# Fitting a minibinder to PilP

A phenylalanine on a strand of the pilus assembly protein PilP, from Rhodobacterales, offers its ring to a 91-residue minibinder. All structures and outcomes that follow are computed, not measured.

Target: MTQMNAGGTTPPNVASKATTRVPMSKNRPMVIGIFGPENDLTALVRLPGGKTTKVQRGERLTGKQVVRIDSEGLVLARGGREERLALP

Starting binder: SSNKKKTYKAEINIEYIKSVLKNYGSLVIGDEEMIKKFEGLLNKKFSPKVMAEIMDDLVEFLNVIASGKSKEEAMKALQKLIEKAEKLEES

A model of the two together, with the target as the first chain:
């Protein structure tokens, strides 16, 4: 049998109540990989719409600036507010 | 900076990639070889430097899959990725 709660096991914490609407990364970028020398990392990001692109610190992503990349994800900033995108 | 043998990082969302391959492979009979080869690449634990050097080929492969291109185009992109990783590992 399956060990799924609501038909999808990849994001178990978003499918908690037999809700079939699982928020996909389609509406926001998703970090899928982090590579490179420790002081100069590059992130691979799946964009809304499904394309994969790479970004480095200082570049823009979905109208926000990448201000930091580490082995666990990246930080976007816009208008003095920061948002963390974690590598799941 | 990145002189000889500096510290490199390579982290990948393996579950995302396996999900992409599973969906693609379930639609194309005979793709078990492609899936096994890619999983072998991920499990081989290439050095982080090799992983960084194949990053563009990984992007190309994922975009071929995402655009719904043919099995032949997907297999070419995967084969290119694997061959590059194996060559870099050899050196």
């Amino acid at each position: 049998m399956t060990q799924m709660n609501a038909g999808g096991t990849t994001p178990p914490n978003v499918a908690s109540k037999a809700t079939t609407r699982v928020p996909m990364s389609k509406n926001r970028p998703m970090v899928i990989g982090i590579f490179g020398p420790e002081n100069d990392l590059t992130a691979l990001v799946r964009l809304p719409g499904g394309k994969t692109t790479k970004v480095q610190r200082g570049e823009r992503l979905t109208g926000k600036q990448v201000v930091r990349i580490d082995s666990e994800g990246l930080v976007l900033a816009r208008g003095g507010r920061e948002e963390r995108l974690a590598l799941p | 900076s990145s002189n000889k043998k500096k510290t490199y990082k390579a982290e990948i969302n393996i579950e995302y990639i396996k999900s992409v391959l599973k969906n693609y492979g379930s639609l194309v009979i005979g793709d078990e070889e492609m899936i096994k080869k890619f999983e072998g690449l991920l499990n081989k634990k290439f050095s982080p430097k090799v992983m960084a050097e194949i990053m563009d080929d990984l992007v190309e492969f994922l975009n071929v899959i995402a655009s719904g291109k043919s099995k032949e185009e997907a297999m070419k992109a995967l084969q290119k990725l694997i061959e590059k990783a194996e060559k870099l590992e050899e050196s």

That ring is the target's Phe35. Binder residues 7 to 13, a short strand with flanking loops, form backbone hydrogen bonds with the target's Ile32, Ile34, Gly36 and Glu38. The binder's first helix presents Tyr16, and its third lies across the target's Phe35, Leu44 and Thr52. Each round mutates the running best, initially this design.

## 1. Position 10

What happens when we change alanine 10 to isoleucine in the binder's strand? The predicted effect is negative. Alanine rests against the target's Phe35, whereas isoleucine only grazes it, and the binder's Ile12 and Met51 lose the ring too. The branched side chain probably crowds a tight space.

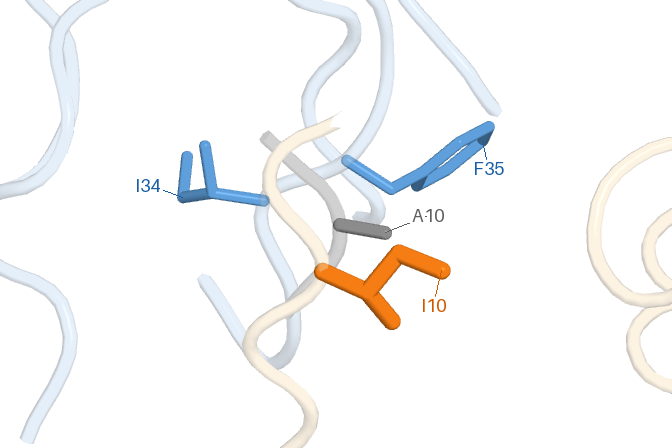
Alanine 10 to isoleucine beside target Ile34 and Phe35, with the old side chain gray, the new one orange and target residues blue. Each close-up shows one of several predicted models, with close polar atoms joined by dashes; only those that persist from model to model count as bonds in the text.

## 2. Positions 9, 11, 16 and 66

How about lysine 9 to isoleucine, glutamate 11 to serine, tyrosine 16 to arginine and alanine 66 to glycine? The variant ranks worse. Ile9 and Ser11 keep their backbone bonds, but serine no longer reaches the target's Leu87. Arg16 trades contact with the target's Arg46 for new backbone partners, and Gly66 gives up a marginal touch. No single mutation can be blamed.

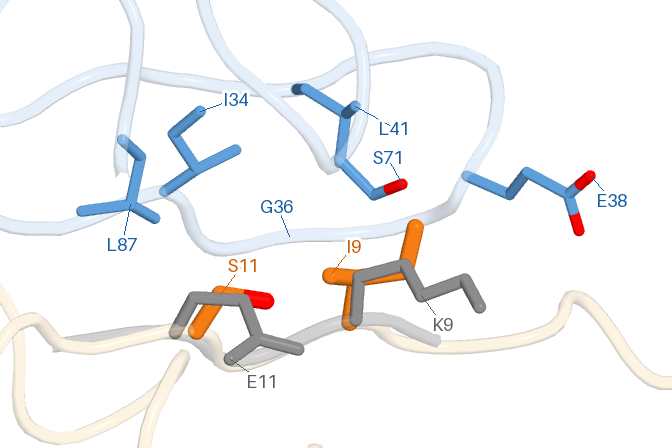
Lysine 9 to isoleucine and glutamate 11 to serine, with target Ile34, Gly36, Glu38, Leu41, Ser71 and Leu87.

## 3. Position 51

What does methionine 51 to glutamate do in the third helix? It is predicted to be severely damaging. Methionine packs against the target's Phe35; glutamate makes no lasting contact, and the binder's Ala10 and Ile12 also leave the ring. A charge seems to disrupt this nonpolar cluster.

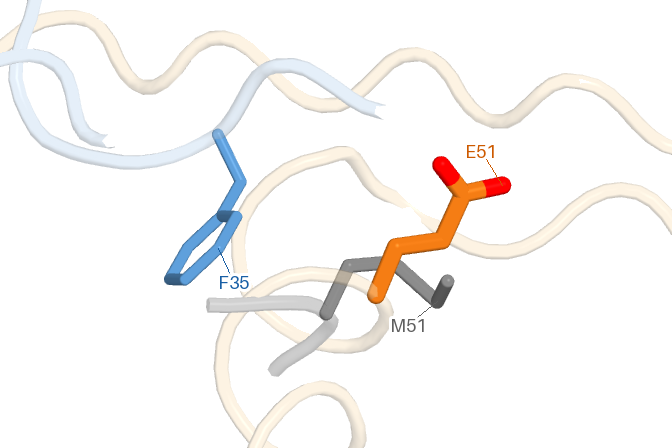
Methionine 51 to glutamate, with target Phe35.

## 4. Positions 25, 48, 49 and 50

Suppose we combine glycine 25 to alanine, proline 48 to glycine, lysine 49 to glutamate and valine 50 to glutamate? This is expected to hurt. None of these helical positions holds the target before or after, yet the binder's Ala10 loses the target's Phe35. The cause may be indirect; the contacts leave it open.

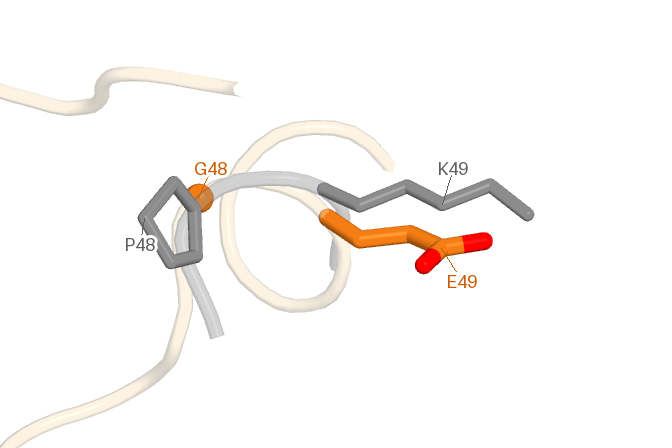
Proline 48 to glycine and lysine 49 to glutamate, with no target residue near enough to draw.

## 5. Position 52

And alanine 52 to threonine, in the third helix? It is predicted to be advantageous. Alanine only brushes the target's Phe35 and Gly36, while threonine packs against Gly36 and hydrogen-bonds to its backbone. Glycine leaves its backbone accessible, which plausibly suits a small hydroxyl-bearing partner. The mutation joins the running best.

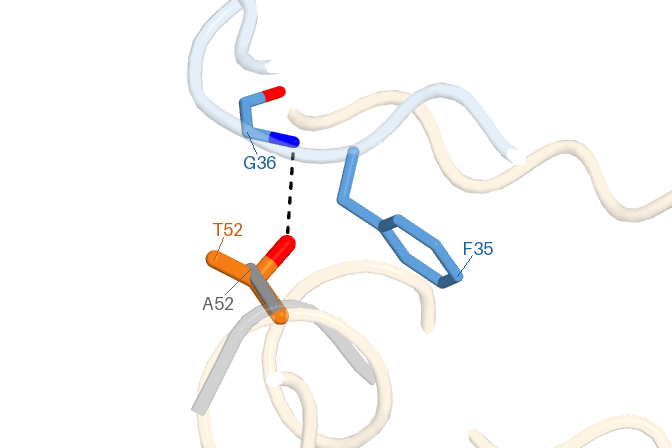
Alanine 52 to threonine, with target Phe35 and Gly36.

## 6. Positions 9, 10, 16 and 63

What follows from lysine 9 to leucine, alanine 10 to glutamine, tyrosine 16 to valine and asparagine 63 to threonine? The design ranks far worse, with no reliable placement on the target. The old residues touched the target's Leu41, Phe35, Arg46 and Thr52, respectively, so several supports change at once and we cannot separate them.

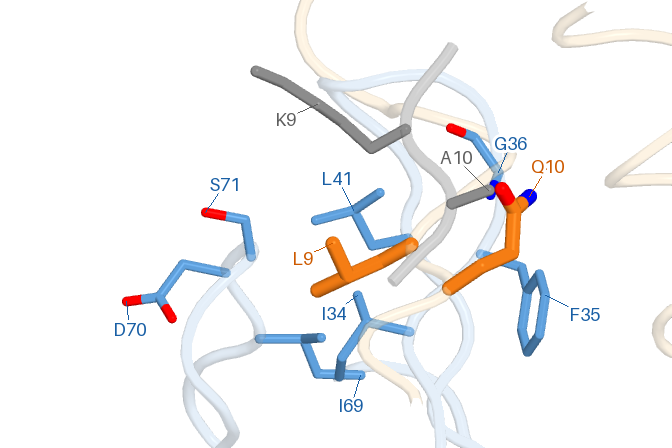
Lysine 9 to leucine and alanine 10 to glutamine, laid onto the earlier design's pose near target Ile34, Phe35, Gly36 and Leu41.

## 7. Positions 6, 11, 12 and 20

Now, what of lysine 6 to arginine, glutamate 11 to methionine, isoleucine 12 to methionine and valine 20 to glutamine? The predicted effect is positive. Lys6 hardly reached the target's Pro37; Arg6 packs against it and hydrogen-bonds to the target's Asn39. Met11 and Met12 preserve contacts with the target's Leu87 and Phe35, respectively, and methionine may suit that leucine better than a charge does. Position 20 stays off the interface. Credit belongs to the set, and all four are carried forward.

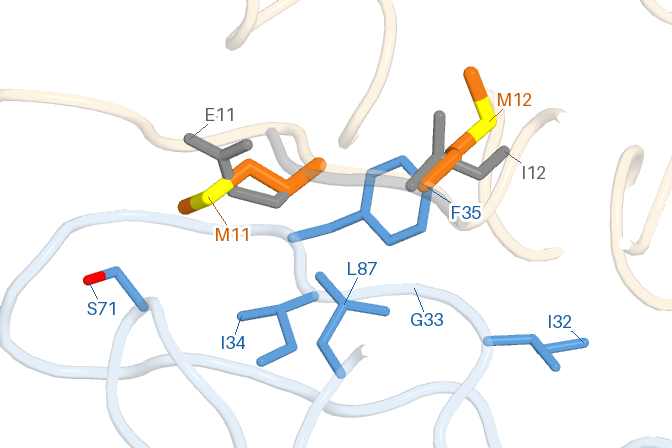
Glutamate 11 to methionine and isoleucine 12 to methionine, with target residues including Ile34, Phe35 and Leu87.

## 8. Position 9

What would you expect from lysine 9 to valine, in the loop before the strand? It is predicted to be tolerated, ranking about level. Valine keeps the backbone bond to the target's Gly36 and the packing on Leu41, exchanging Glu38 for Ser71. The positive charge appears dispensable. The running best retains lysine.

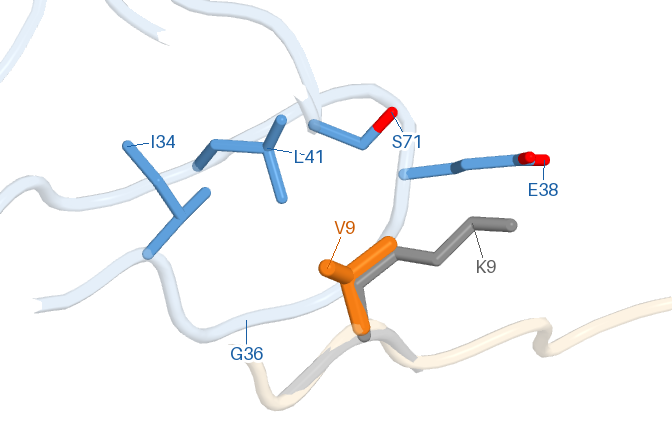
Lysine 9 to valine, with target Ile34, Gly36, Glu38, Leu41 and Ser71.

## 9. Positions 8, 12, 16 and 66

Where do tyrosine 8 to arginine, methionine 12 to glutamate, tyrosine 16 to serine and alanine 66 to threonine take us? They are expected to hurt badly. The binder sits differently, and positions 8, 12 and 16 all let go of the target, including its Pro37, Phe35 and Ile32. A new bond from Thr66 to the backbone of the target's Gly50 apparently cannot replace so much nonpolar packing.

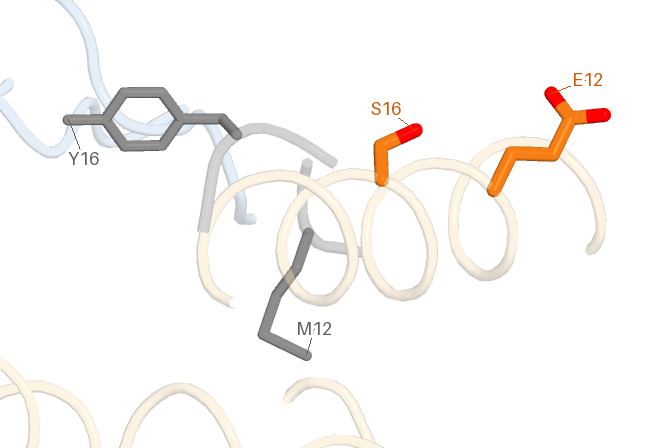
Tyrosine 16 to serine and methionine 12 to glutamate, with the old binder laid onto the new pose and no target residue near enough to draw.

## 10. Positions 10, 52, 55 and 63

How do alanine 10 to leucine, threonine 52 to glycine, methionine 55 to isoleucine and asparagine 63 to arginine fare? The predicted effect is strongly negative. Leu10 merely skims the target's Phe35, and Ile55 keeps the ring but loses the target's Thr42 and Leu44. Gly52 and Arg63 forfeit hydrogen bonds to the backbone of the target's Gly36 and Thr52, respectively. Any of these losses could contribute.

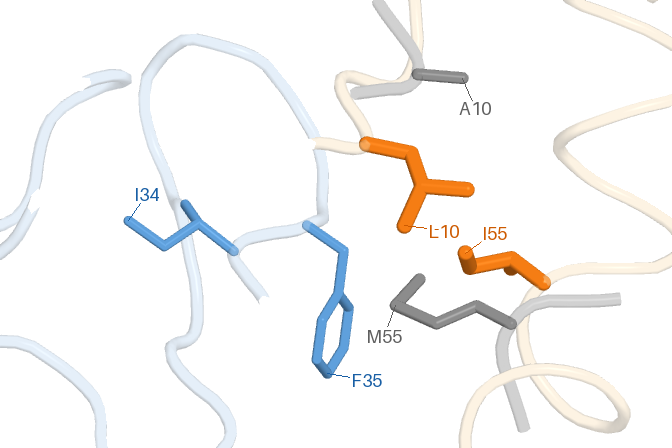
Methionine 55 to isoleucine and alanine 10 to leucine near target Ile34 and Phe35, with the old binder laid onto the new pose.

## 11. Positions 10, 16, 51 and 59

What if we try alanine 10 to glycine, tyrosine 16 to leucine, methionine 51 to glutamine and valine 59 to alanine? The variant ranks much worse, and the binder shifts. Gln51 still meets the target's Phe35, but Gly10 scarcely does. Leu16 loses the target's Arg46, and Ala59 its Thr52. Together the smaller side chains probably leave the interface underfilled.

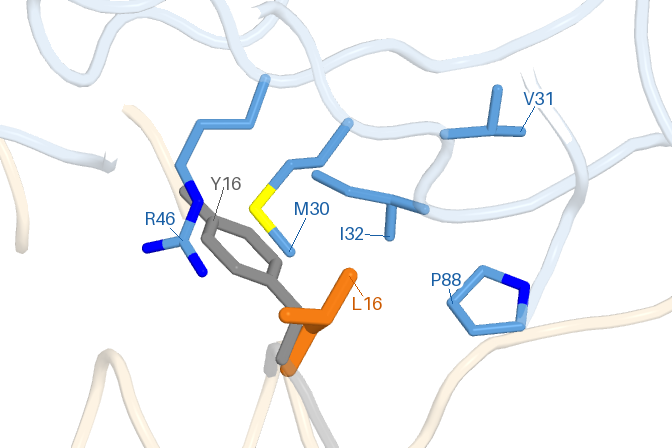
Tyrosine 16 to leucine near target Met30, Ile32 and Arg46, with the old binder laid onto the new pose.

## 12. Position 9

What about lysine 9 to aspartate? It is predicted to be highly damaging. The backbone bond to the target's Gly36 disappears, along with packing on Glu38 and Leu41. Since valine is tolerated, losing the positive charge is an unlikely explanation. More probably, aspartate is repelled by Glu38 and offers Leu41 little nonpolar surface.

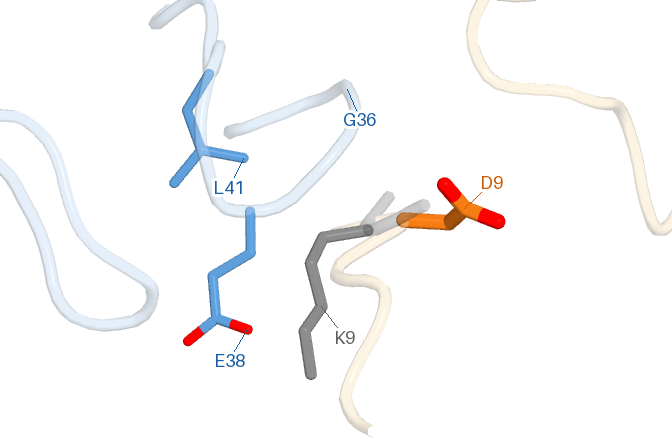
Lysine 9 to aspartate, with target Gly36, Glu38 and Leu41.

## 13. Positions 11, 13, 56 and 58

What comes of methionine 11 to alanine, asparagine 13 to histidine, aspartate 56 to glutamate and leucine 58 to proline? The design ranks far worse, and no trustworthy arrangement emerges. The old residues engaged the target's Leu87, Ile32, Lys54 and Phe35, respectively. Proline could distort the third helix, though this round does not isolate it.

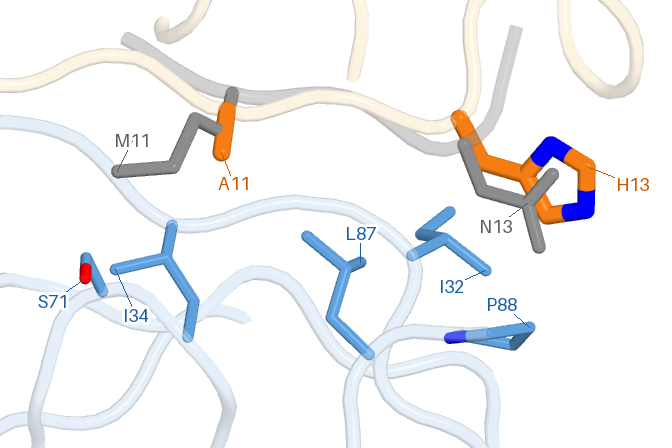
Methionine 11 to alanine and asparagine 13 to histidine, with target Ile32, Ile34, Ser71, Leu87 and Pro88.

## 14. Positions 12, 16, 59 and 62

And methionine 12 to isoleucine, tyrosine 16 to histidine, valine 59 to alanine and leucine 62 to tyrosine? The combination is expected to hurt considerably. Ile12 holds the target's Phe35, but His16 retains only the target's Met30. Tyr62 takes over the target's Ile32 and Arg46, while both it and Ala59 lose the target's Thr52. Moving the tyrosine seems not to compensate in this setting.

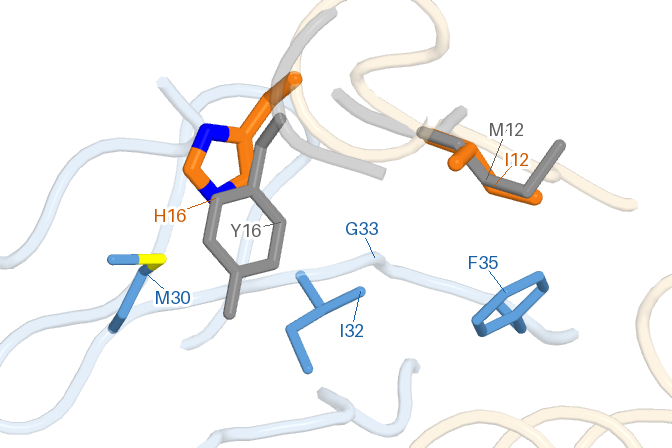
Methionine 12 to isoleucine and tyrosine 16 to histidine near target Met30, Ile32 and Phe35, with the old binder laid onto the new pose.

## 15. Position 9

How does lysine 9 to isoleucine behave alone? The predicted effect is neutral. Isoleucine preserves contacts with the target's Gly36, Glu38 and Leu41, and adds Ser71. This suggests that round 2 suffered from its other mutations, although the background differs. The running best is unchanged.

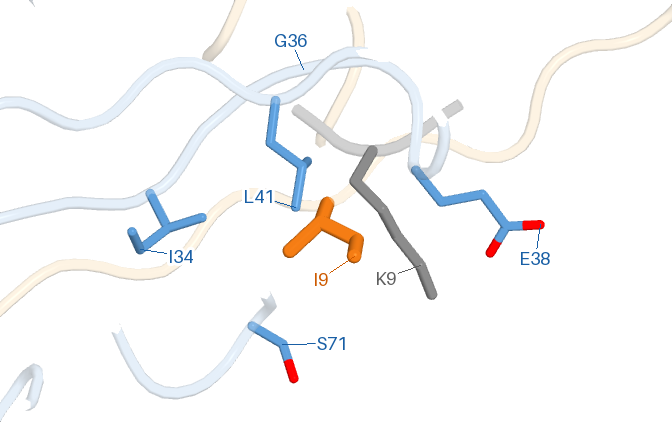
Lysine 9 to isoleucine, with target Ile34, Gly36, Glu38, Leu41 and Ser71.

## 16. Position 51

What does methionine 51 to isoleucine bring? It ranks worse. Isoleucine still touches the target's Phe35, but the binder's Leu58 loses the ring. Being nonpolar is apparently not enough here; methionine's flexible, unbranched shape may let its neighbours settle.

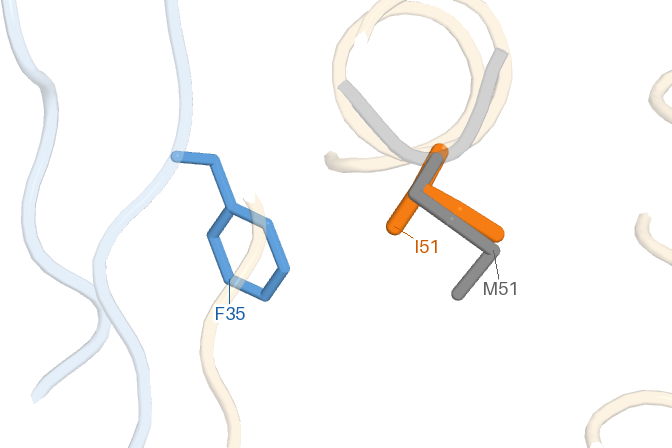
Methionine 51 to isoleucine, with target Phe35.

## 17. Positions 8, 56, 59 and 62

What happens with tyrosine 8 to arginine, aspartate 56 to lysine, valine 59 to glutamate and leucine 62 to phenylalanine? The predicted effect is sharply negative, leaving the binder's placement uncertain. Tyr8 had covered the target's Pro37, and Leu62 its Thr52. Lys56 would face a like charge in the target's Lys54, replacing a salt bridge, and Glu59 would bring charge to the target's Leu44. These are plausible causes, none tested alone.

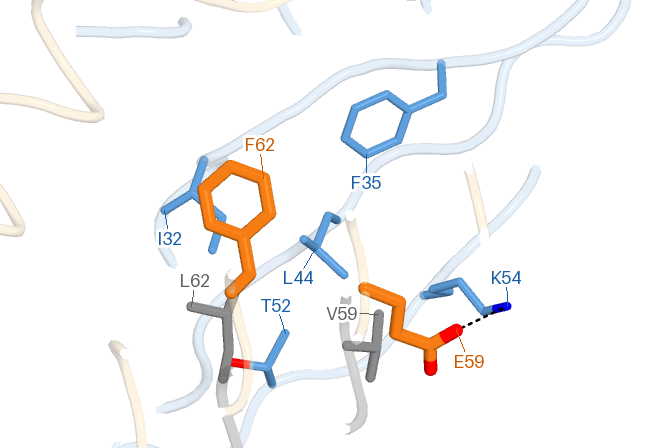
Valine 59 to glutamate and leucine 62 to phenylalanine, with target Ile32, Phe35, Leu44, Thr52 and Lys54.

## What PilP asks of a binder

The best design comes from round 7 and carries Arg6, Met11, Met12, Gln20 and Thr52. It ranks far better than the start, with a confidently predicted interface.

Final binder: SSNKKRTYKAMMNIEYIKSQLKNYGSLVIGDEEMIKKFEGLLNKKFSPKVMTEIMDDLVEFLNVIASGKSKEEAMKALQKLIEKAEKLEES

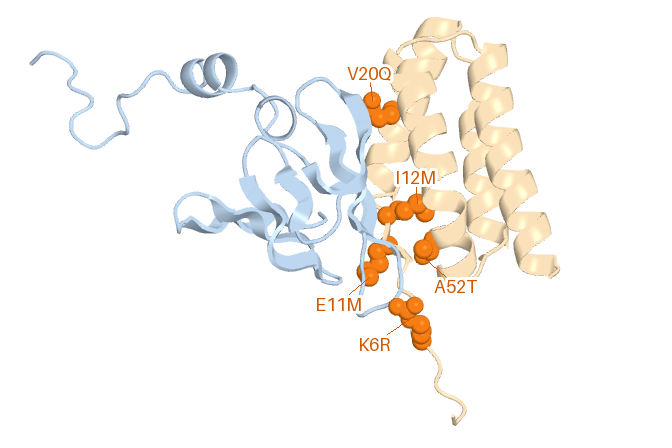
The final complex, with the target pale blue, the binder pale orange and side chains differing from the start as orange spheres.

The predictions favor backbone pairing along the target's residues 32 to 38 and a snug nonpolar enclosure for its Phe35. On the binder, that means a small Ala10 and a flexible Met51, supported by Met12, Met55 and Leu58. Threonine at binder position 52 adds a hydrogen bond to the target's Gly36, while position 9 accepts lysine, valine or isoleucine.

With evidence only from combined mutations, the predictions also favor the binder's Arg6 and Tyr8 at the target's Pro37 loop, Met11 against its Leu87, and Tyr16 across its Met30, Ile32 and Arg46. The same caution applies to keeping the binder's Asp56 opposite the target's Lys54, and Val59, Leu62 and Asn63 against the target's Thr52. They argue against bulk at binder position 10, branching or negative charge at 51, and aspartate at 9.